# Designing a nanobody against Csm2

The target is the CRISPR system Cms protein Csm2 from Pseudothermotoga: MGGVLMGDNKDARQQQTRGNNNLQENFKAVVRLIEQNEVNYDQLHELAEKIAKDLKLNSTKIRKFYNFAKKIKTMKRLGQEVDLKRDLNRFIAILLYDAGREEDKKKKPIMEEFAEGMRQIAEKVKIHSKLEYAYDVFVDFFEALVAYHRYYQAVKKENEREGSER

The starting binder is a nanobody, numbered sequentially along its chain: QVQLQESGGGLVQAGGSLRLSCAASGSDISRHAVTWYRQAPGKQREWVATMFRSGLLLYASSVEGRFTLSRDNAKNTVYLQMNSLKPEDTAVYYCNLDRGPDDYWGQGTQVTVSS

Here is the predicted structure of the unmutated complex.
Amino acid sequence: MGGVLMGDNKDARQQQTRGNNNLQENFKAVVRLIEQNEVNYDQLHELAEKIAKDLKLNSTKIRKFYNFAKKIKTMKRLGQEVDLKRDLNRFIAILLYDAGREEDKKKKPIMEEFAEGMRQIAEKVKIHSKLEYAYDVFVDFFEALVAYHRYYQAVKKENEREGSER
Amino acid sequence: QVQLQESGGGLVQAGGSLRLSCAASGSDISRHAVTWYRQAPGKQREWVATMFRSGLLLYASSVEGRFTLSRDNAKNTVYLQMNSLKPEDTAVYYCNLDRGPDDYWGQGTQVTVSS
């Protein structure tokens, strides 16, 4: 049924992962948006969607870091004592630790790319003059990223099923 | 039946200018992200610039300041104005319409920049 399609030729146009001029530029655009006093949420969501579509990290890994960020927001909403800068430093540390221990040569650059992009965003949030607002924007971006990523993973599985039959 | 048609390529001297067009039919171009890519012989396809549906514009560092995106909604067309062209800009330029799960591509237009 198709012992022919495993060649590298099929994905030459789609294999742009090292250095990832496009993906890192999208992360940098998120940083620029968060610097603003009033963030354009249409632009924020559009960037989250594009990043999610291009990001090759599995959804379990992305959700792990999202859950960390959301837990901090939930604790704050419930009136618990929260130090956002300290918790963002912990987020960055856990992110870099996870990237540093990845040993699979194909997965490591993917995780490092995600970690660097998210670190740049978190660092900008930490120094924002409206820290609580910026943190809420950061969580909103992350939530959109997770949602779009799950959507495009589901679409990818559907296309692979249809492709196998053809 | 979404179709994209690139035009405006050609041969130009270094330092010159060209304007590429990406005309869409079967879809409202203003409702989707439109991206320009380019591919030189023997090289991987390279991202050049994106116009998001929100109006956000992003450019690759190699072209920022020299290339400008614009859109004419009445003509359902996105433009890439290319100024201060260099020999390393020589490539086939493709536009891509990102309709979420489905991507559509034009046929490409050749840009050749001579020394």

All structures and effects described here are computed predictions, unverified by experiment.

## 1. G100Y

The binder's Gly100, in CDR3, hydrogen-bonds through its backbone to target Lys53. Binding is modelled for G100Y, which helps it. The pose shifts, and Tyr100 lies against target Lys53, Tyr152 and Lys156. Its ring probably covers surface that glycine leaves bare, since lysine stems offer good nonpolar contact. The swap is kept.

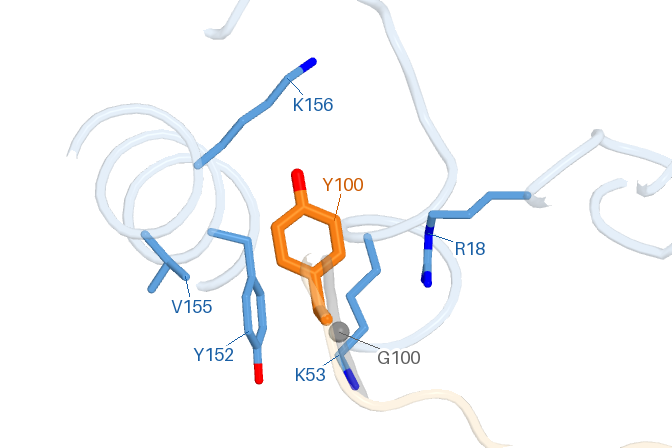
G100Y near target Lys53, Tyr152 and Lys156, with the old side chain gray, the new one orange and target residues blue. Only one of the repeated predictions is pictured each time, with dashes for its possible hydrogen bonds; the text follows the consensus of the predictions, so the two can differ.

## 2. L58R

The binder's Leu58, in CDR2, rests on target Ala29. If L58R is engineered into the best design so far, the target is predicted to find it a far looser partner. No reliable pose emerges. A long, charged side chain probably suits this small nonpolar spot poorly.

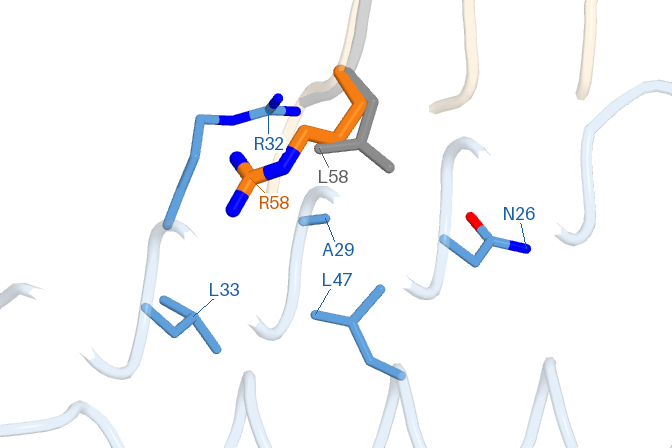
L58R overlaid on the earlier pose, near target Ala29 and Arg32.

## 3. L58M + Y100L

The binder's Leu58 meets target Ala29, while Tyr100 meets target Lys53, Tyr152 and Lys156. Introduced together, L58M + Y100L give a predicted affinity that is severely compromised. The model cannot place this mutant with confidence. Both new residues are hydrophobic, so shape may matter, but either swap could be responsible.

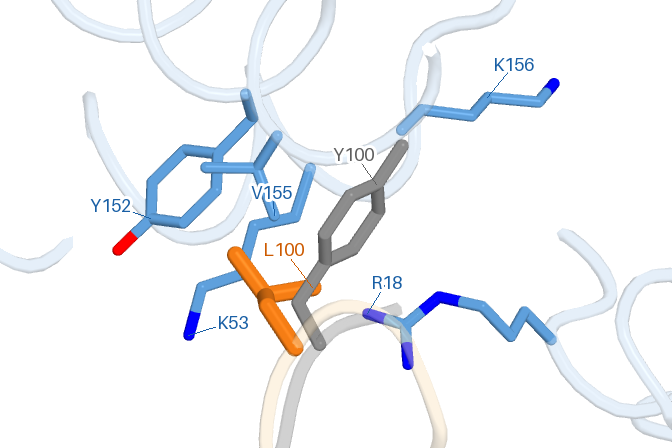
Y100L overlaid on the earlier pose, near target Lys53, Tyr152 and Lys156.

## 4. F52G

In CDR2, the binder's Phe52 sits against target Glu46, Leu47 and Lys50. Binding is modelled for F52G, which hurts it greatly. No dependable pose is found. Removing the side chain probably leaves a gap over Leu47 and may loosen the loop.

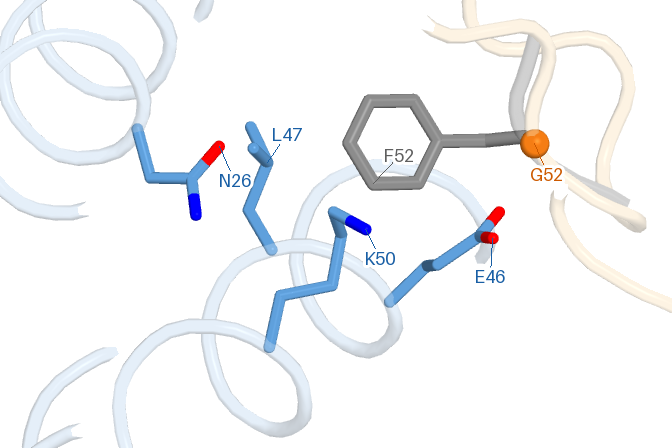
F52G near target Glu46, Leu47 and Lys50.

## 5. Y100W + D102T

The binder's Tyr100 contacts target Lys53, Tyr152 and Lys156, and nearby Asp102 grazes target Arg18. With Y100W + D102T, the target is expected to find the binder a much looser partner. In a shifted pose, Trp100 adds target Arg18 and Val155, Thr102 still only brushes Arg18, and the binder's Pro101 leaves target Asn159. These contacts do not explain so large a loss.

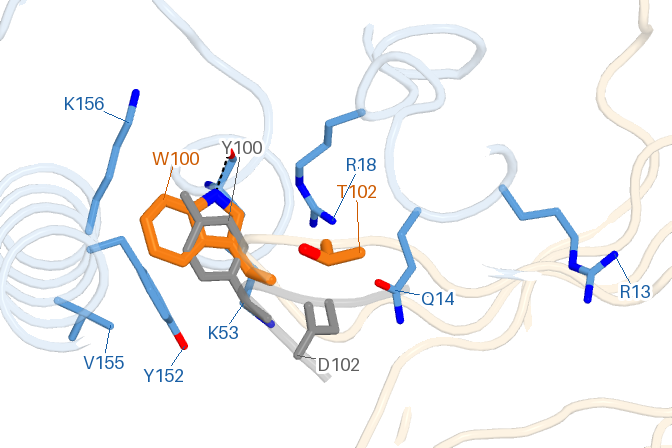
Y100W + D102T near target Arg18, Lys53 and Tyr152.

## 6. F52L + D102R

The binder's Phe52 covers target Glu46, Leu47 and Lys50, while Asp102 skims target Arg18. Introduced into the binder, F52L + D102R give a predicted affinity that is improved. Leu52 retains Glu46 and Leu47, and Arg102 reaches target Gln15 and Gln16. As the pose shifts, the binder's Tyr37 meets target Gly19, and its Asp103 and Trp105 hydrogen-bond to the backbone of target Gln16 and Thr17, respectively. This wider hold may explain the gain, though neither swap can be credited alone. Both are kept.

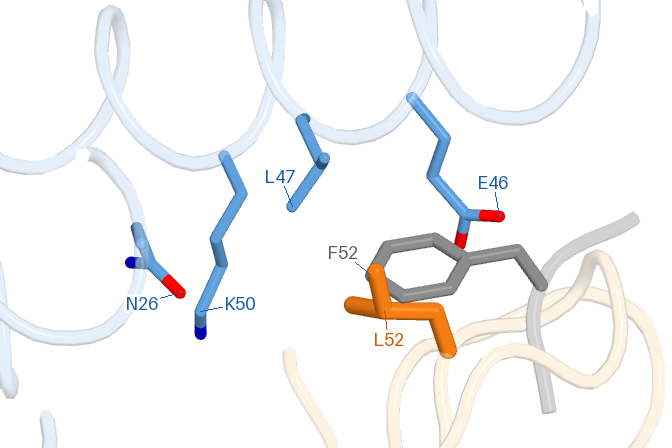
F52L near target Glu46, Leu47 and Lys50.

## 7. S54A

The binder's Ser54, in CDR2, hydrogen-bonds to target Glu46 through both backbone and side chain. Binding is modelled for S54A, which hurts it severely. The mutant has no trustworthy pose. Alanine lacks only the hydroxyl, suggesting that its bond to the glutamate helps anchor the loop.

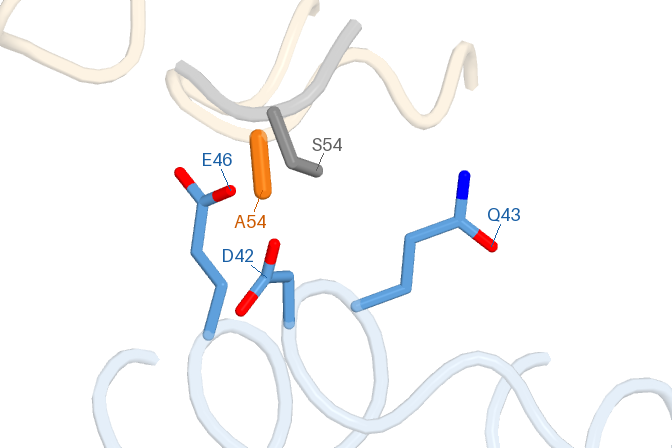
S54A overlaid on the earlier pose, near target Asp42, Gln43 and Glu46.

## 8. R99K + Y100F

The binder's Arg99 grazes target Gln15, and Tyr100 now spans target Arg18, Lys53, Tyr152, Val155 and Lys156. If R99K + Y100F are engineered in, the target is predicted to find a far looser partner. Lys99 makes no lasting contact, Phe100 loses Arg18, and the binder's Arg102 and Asp103 release target Gln16 as the pose moves. Either conservative swap may unsettle CDR3.

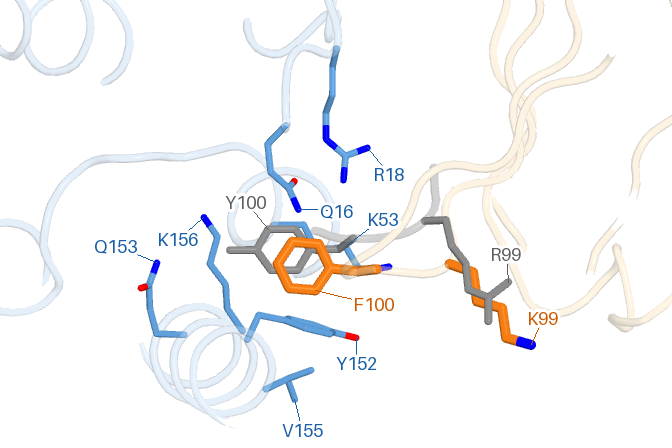
R99K + Y100F near target Gln16, Arg18 and Tyr152.

## 9. L52N + R53N

The binder's Leu52 touches target Glu46 and Leu47, and Arg53 forms salt bridges with target Glu46 and Glu49. Introduced together, L52N + R53N give a computed affinity that is badly compromised. No convincing pose results. Asparagine supplies neither a hydrophobic surface nor a positive charge, and either loss could be the cause.

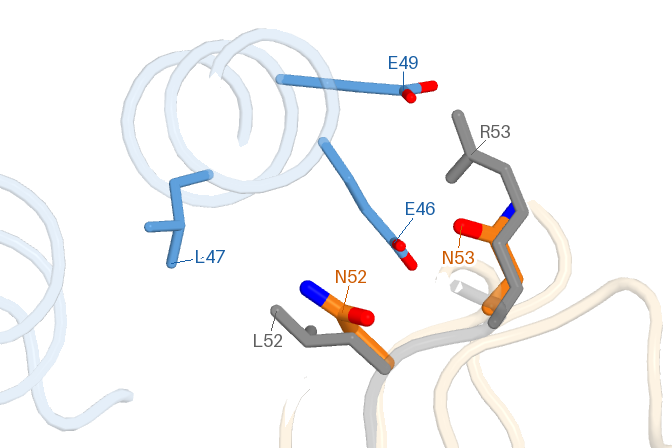
L52N + R53N overlaid on the earlier pose, near target Glu46, Leu47 and Glu49.

## 10. I29L + L52Y

The binder's Ile29, in CDR1, has no stable target contact, while Leu52 lies on target Glu46 and Leu47. Binding is modelled for I29L + L52Y, which help it. Leu29 also stays off the target. Tyr52 keeps leucine's contacts, reaches target Lys50 and hydrogen-bonds to target Asn26, and the binder's Arg45 gains a backbone hydrogen bond to target Asn20. A ring with a polar tip plausibly suits this mixed surface, although an indirect effect of Leu29 cannot be excluded. Both swaps are kept.

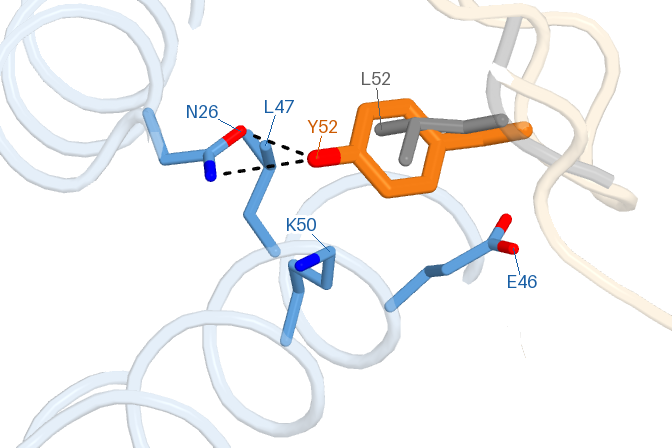
L52Y near target Asn26, Glu46, Leu47 and Lys50.

## 11. G55L + Y100R

The binder's Gly55, in CDR2, brushes target Gln43, and Tyr100 occupies its patch around target Lys53 and Tyr152. With G55L + Y100R, the target is expected to find a much looser partner. Leu55 makes no persistent contact, while Arg100 turns to target Tyr151 and forms a salt bridge with target Glu49. The pose shifts, and the binder's Tyr37 and Arg45 lose hydrogen bonds to target Asn20. The basic patch may repel arginine, or leucine may strain CDR2.

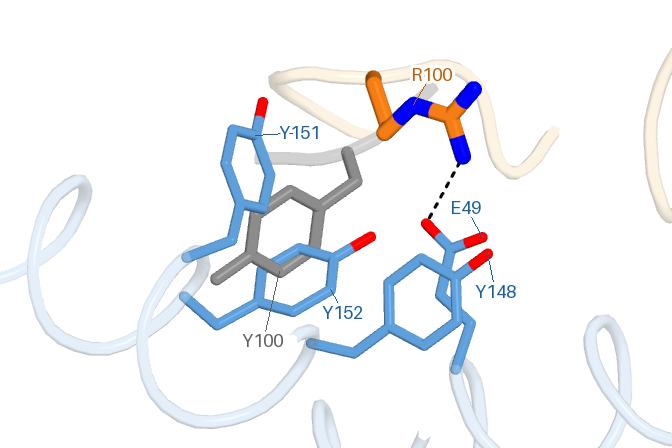
Y100R near target Glu49 and Tyr151, with the old binder overlaid on the new pose.

## 12. N96Q + D103S

In CDR3, the binder's Asn96 grazes target Gly19. Its Asp103 forms a salt bridge with target Arg18 and hydrogen-bonds to the backbone of target Gln16 and Gly19. Introduced into the binder, N96Q + D103S give a predicted affinity that is compromised. Neither new residue holds the target, and the binder's Tyr37 loses target Gly19 and Asn20 in a shifted pose. The missing carboxylate is a likely cause, though it is not tested alone.

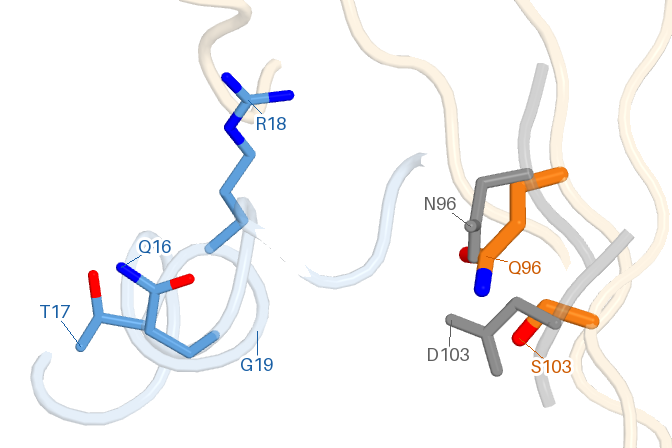
N96Q + D103S near target Gln16, Arg18 and Gly19.

## 13. L56I + P101I

The binder's Leu56, in CDR2, rests against target Gln43 and Leu47, and Pro101, in CDR3, against target Asn159. Binding is modelled for L56I + P101I, which hurt it greatly. Ile56 keeps the same partners, while Ile101 moves to target Val155. The pose changes, breaking the salt bridge between the binder's Arg53 and target Glu49. Losing proline's rigidity or altering the branching at position 56 could be responsible.

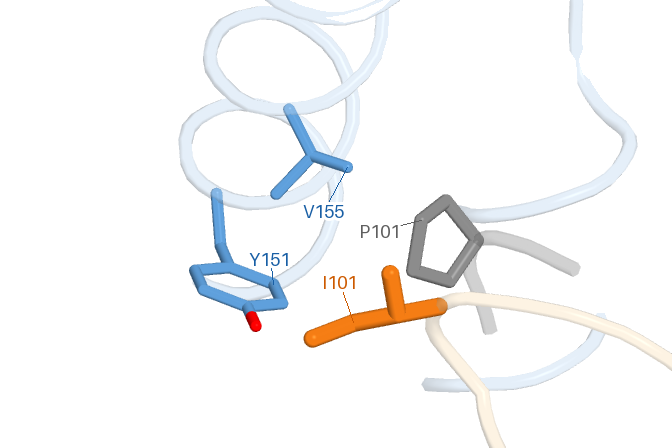
P101I near target Tyr151 and Val155, with the old binder overlaid on the new pose.

## 14. S54G

The binder's Ser54 touches target Asp42 and Gln43 and hydrogen-bonds to target Glu46. If S54G is engineered in, the target is predicted to find a far looser partner. Gly54 makes only backbone hydrogen bonds, to Gln43 and Glu46, and the shifted binder loses hydrogen bonds to target Asn20. As with alanine, the absent hydroxyl is the probable reason.

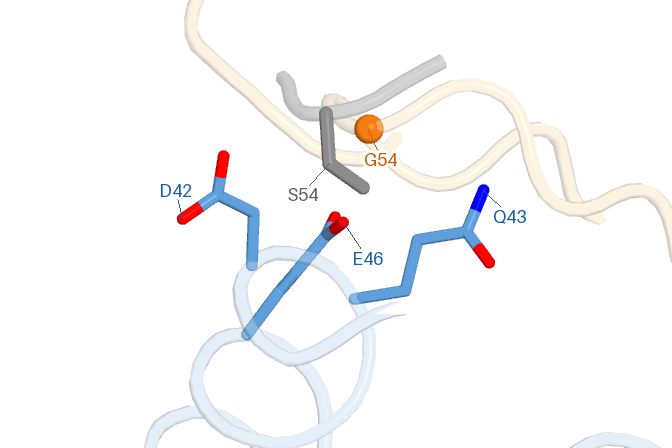
S54G near target Asp42, Gln43 and Glu46.

## 15. R102E

The binder's Arg102 lies against target Gln16. Introduced into the binder, R102E gives a predicted affinity that is sharply compromised. The pose shifts, but Glu102 still touches Gln16, so the contacts leave the loss unexplained.

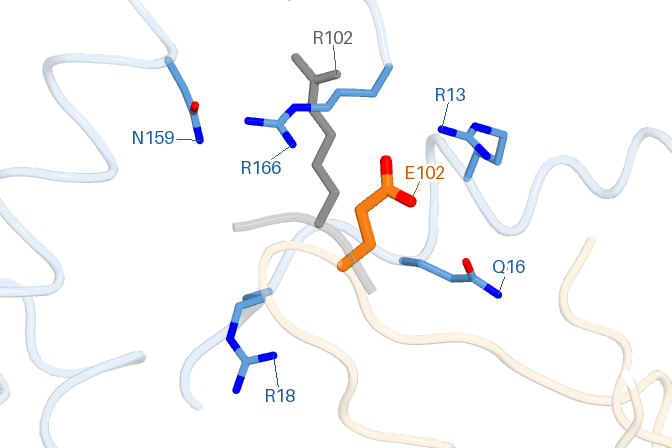
R102E near target Arg13, Gln16 and Arg18.

## What the predictions favor

The best design overall is mutant 10, which carries I29L + F52Y + G100Y + D102R. It has a confidently modelled interface and is predicted to bind far better than the starting nanobody.

Its sequence is: QVQLQESGGGLVQAGGSLRLSCAASGSDLSRHAVTWYRQAPGKQREWVATMYRSGLLLYASSVEGRFTLSRDNAKNTVYLQMNSLKPEDTAVYYCNLDRYPRDYWGQGTQVTVSS

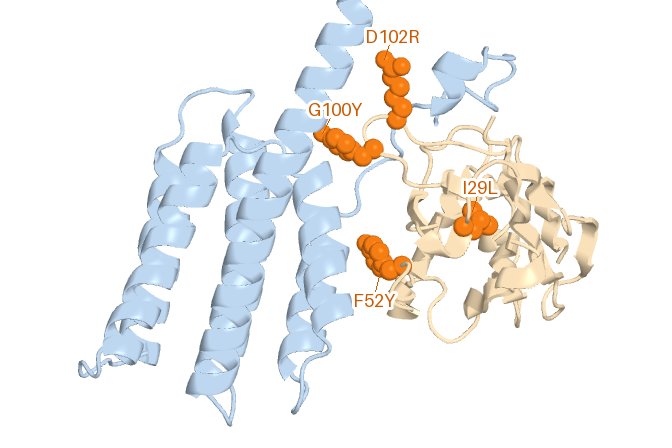
The final complex, with the target pale blue, the binder pale orange and side chains that differ from the start as orange spheres.

In the binder's CDR2, the predictions favor a sizeable side chain at 52 to cover target Leu47, with tyrosine also reaching target Asn26. Arg53 and the Ser54 hydroxyl engage target Glu46, while Leu56 and Leu58 supply nonpolar contact.

In CDR3, they favor tyrosine at 100 against target Tyr152 and the surrounding lysines, followed by proline at 101 and arginine at 102. The binder's Asp98 and Asp103 complement the target's basic residues, and framework Tyr37, Arg45 and Trp105 hold the target loop from Thr17 to Asn20.

The clearest swaps to avoid in the binder are glycine at 52, alanine or glycine at 54, arginine at 58 and glutamate at 102. Every replacement of Tyr100 also lowers predicted binding, though always alongside another swap.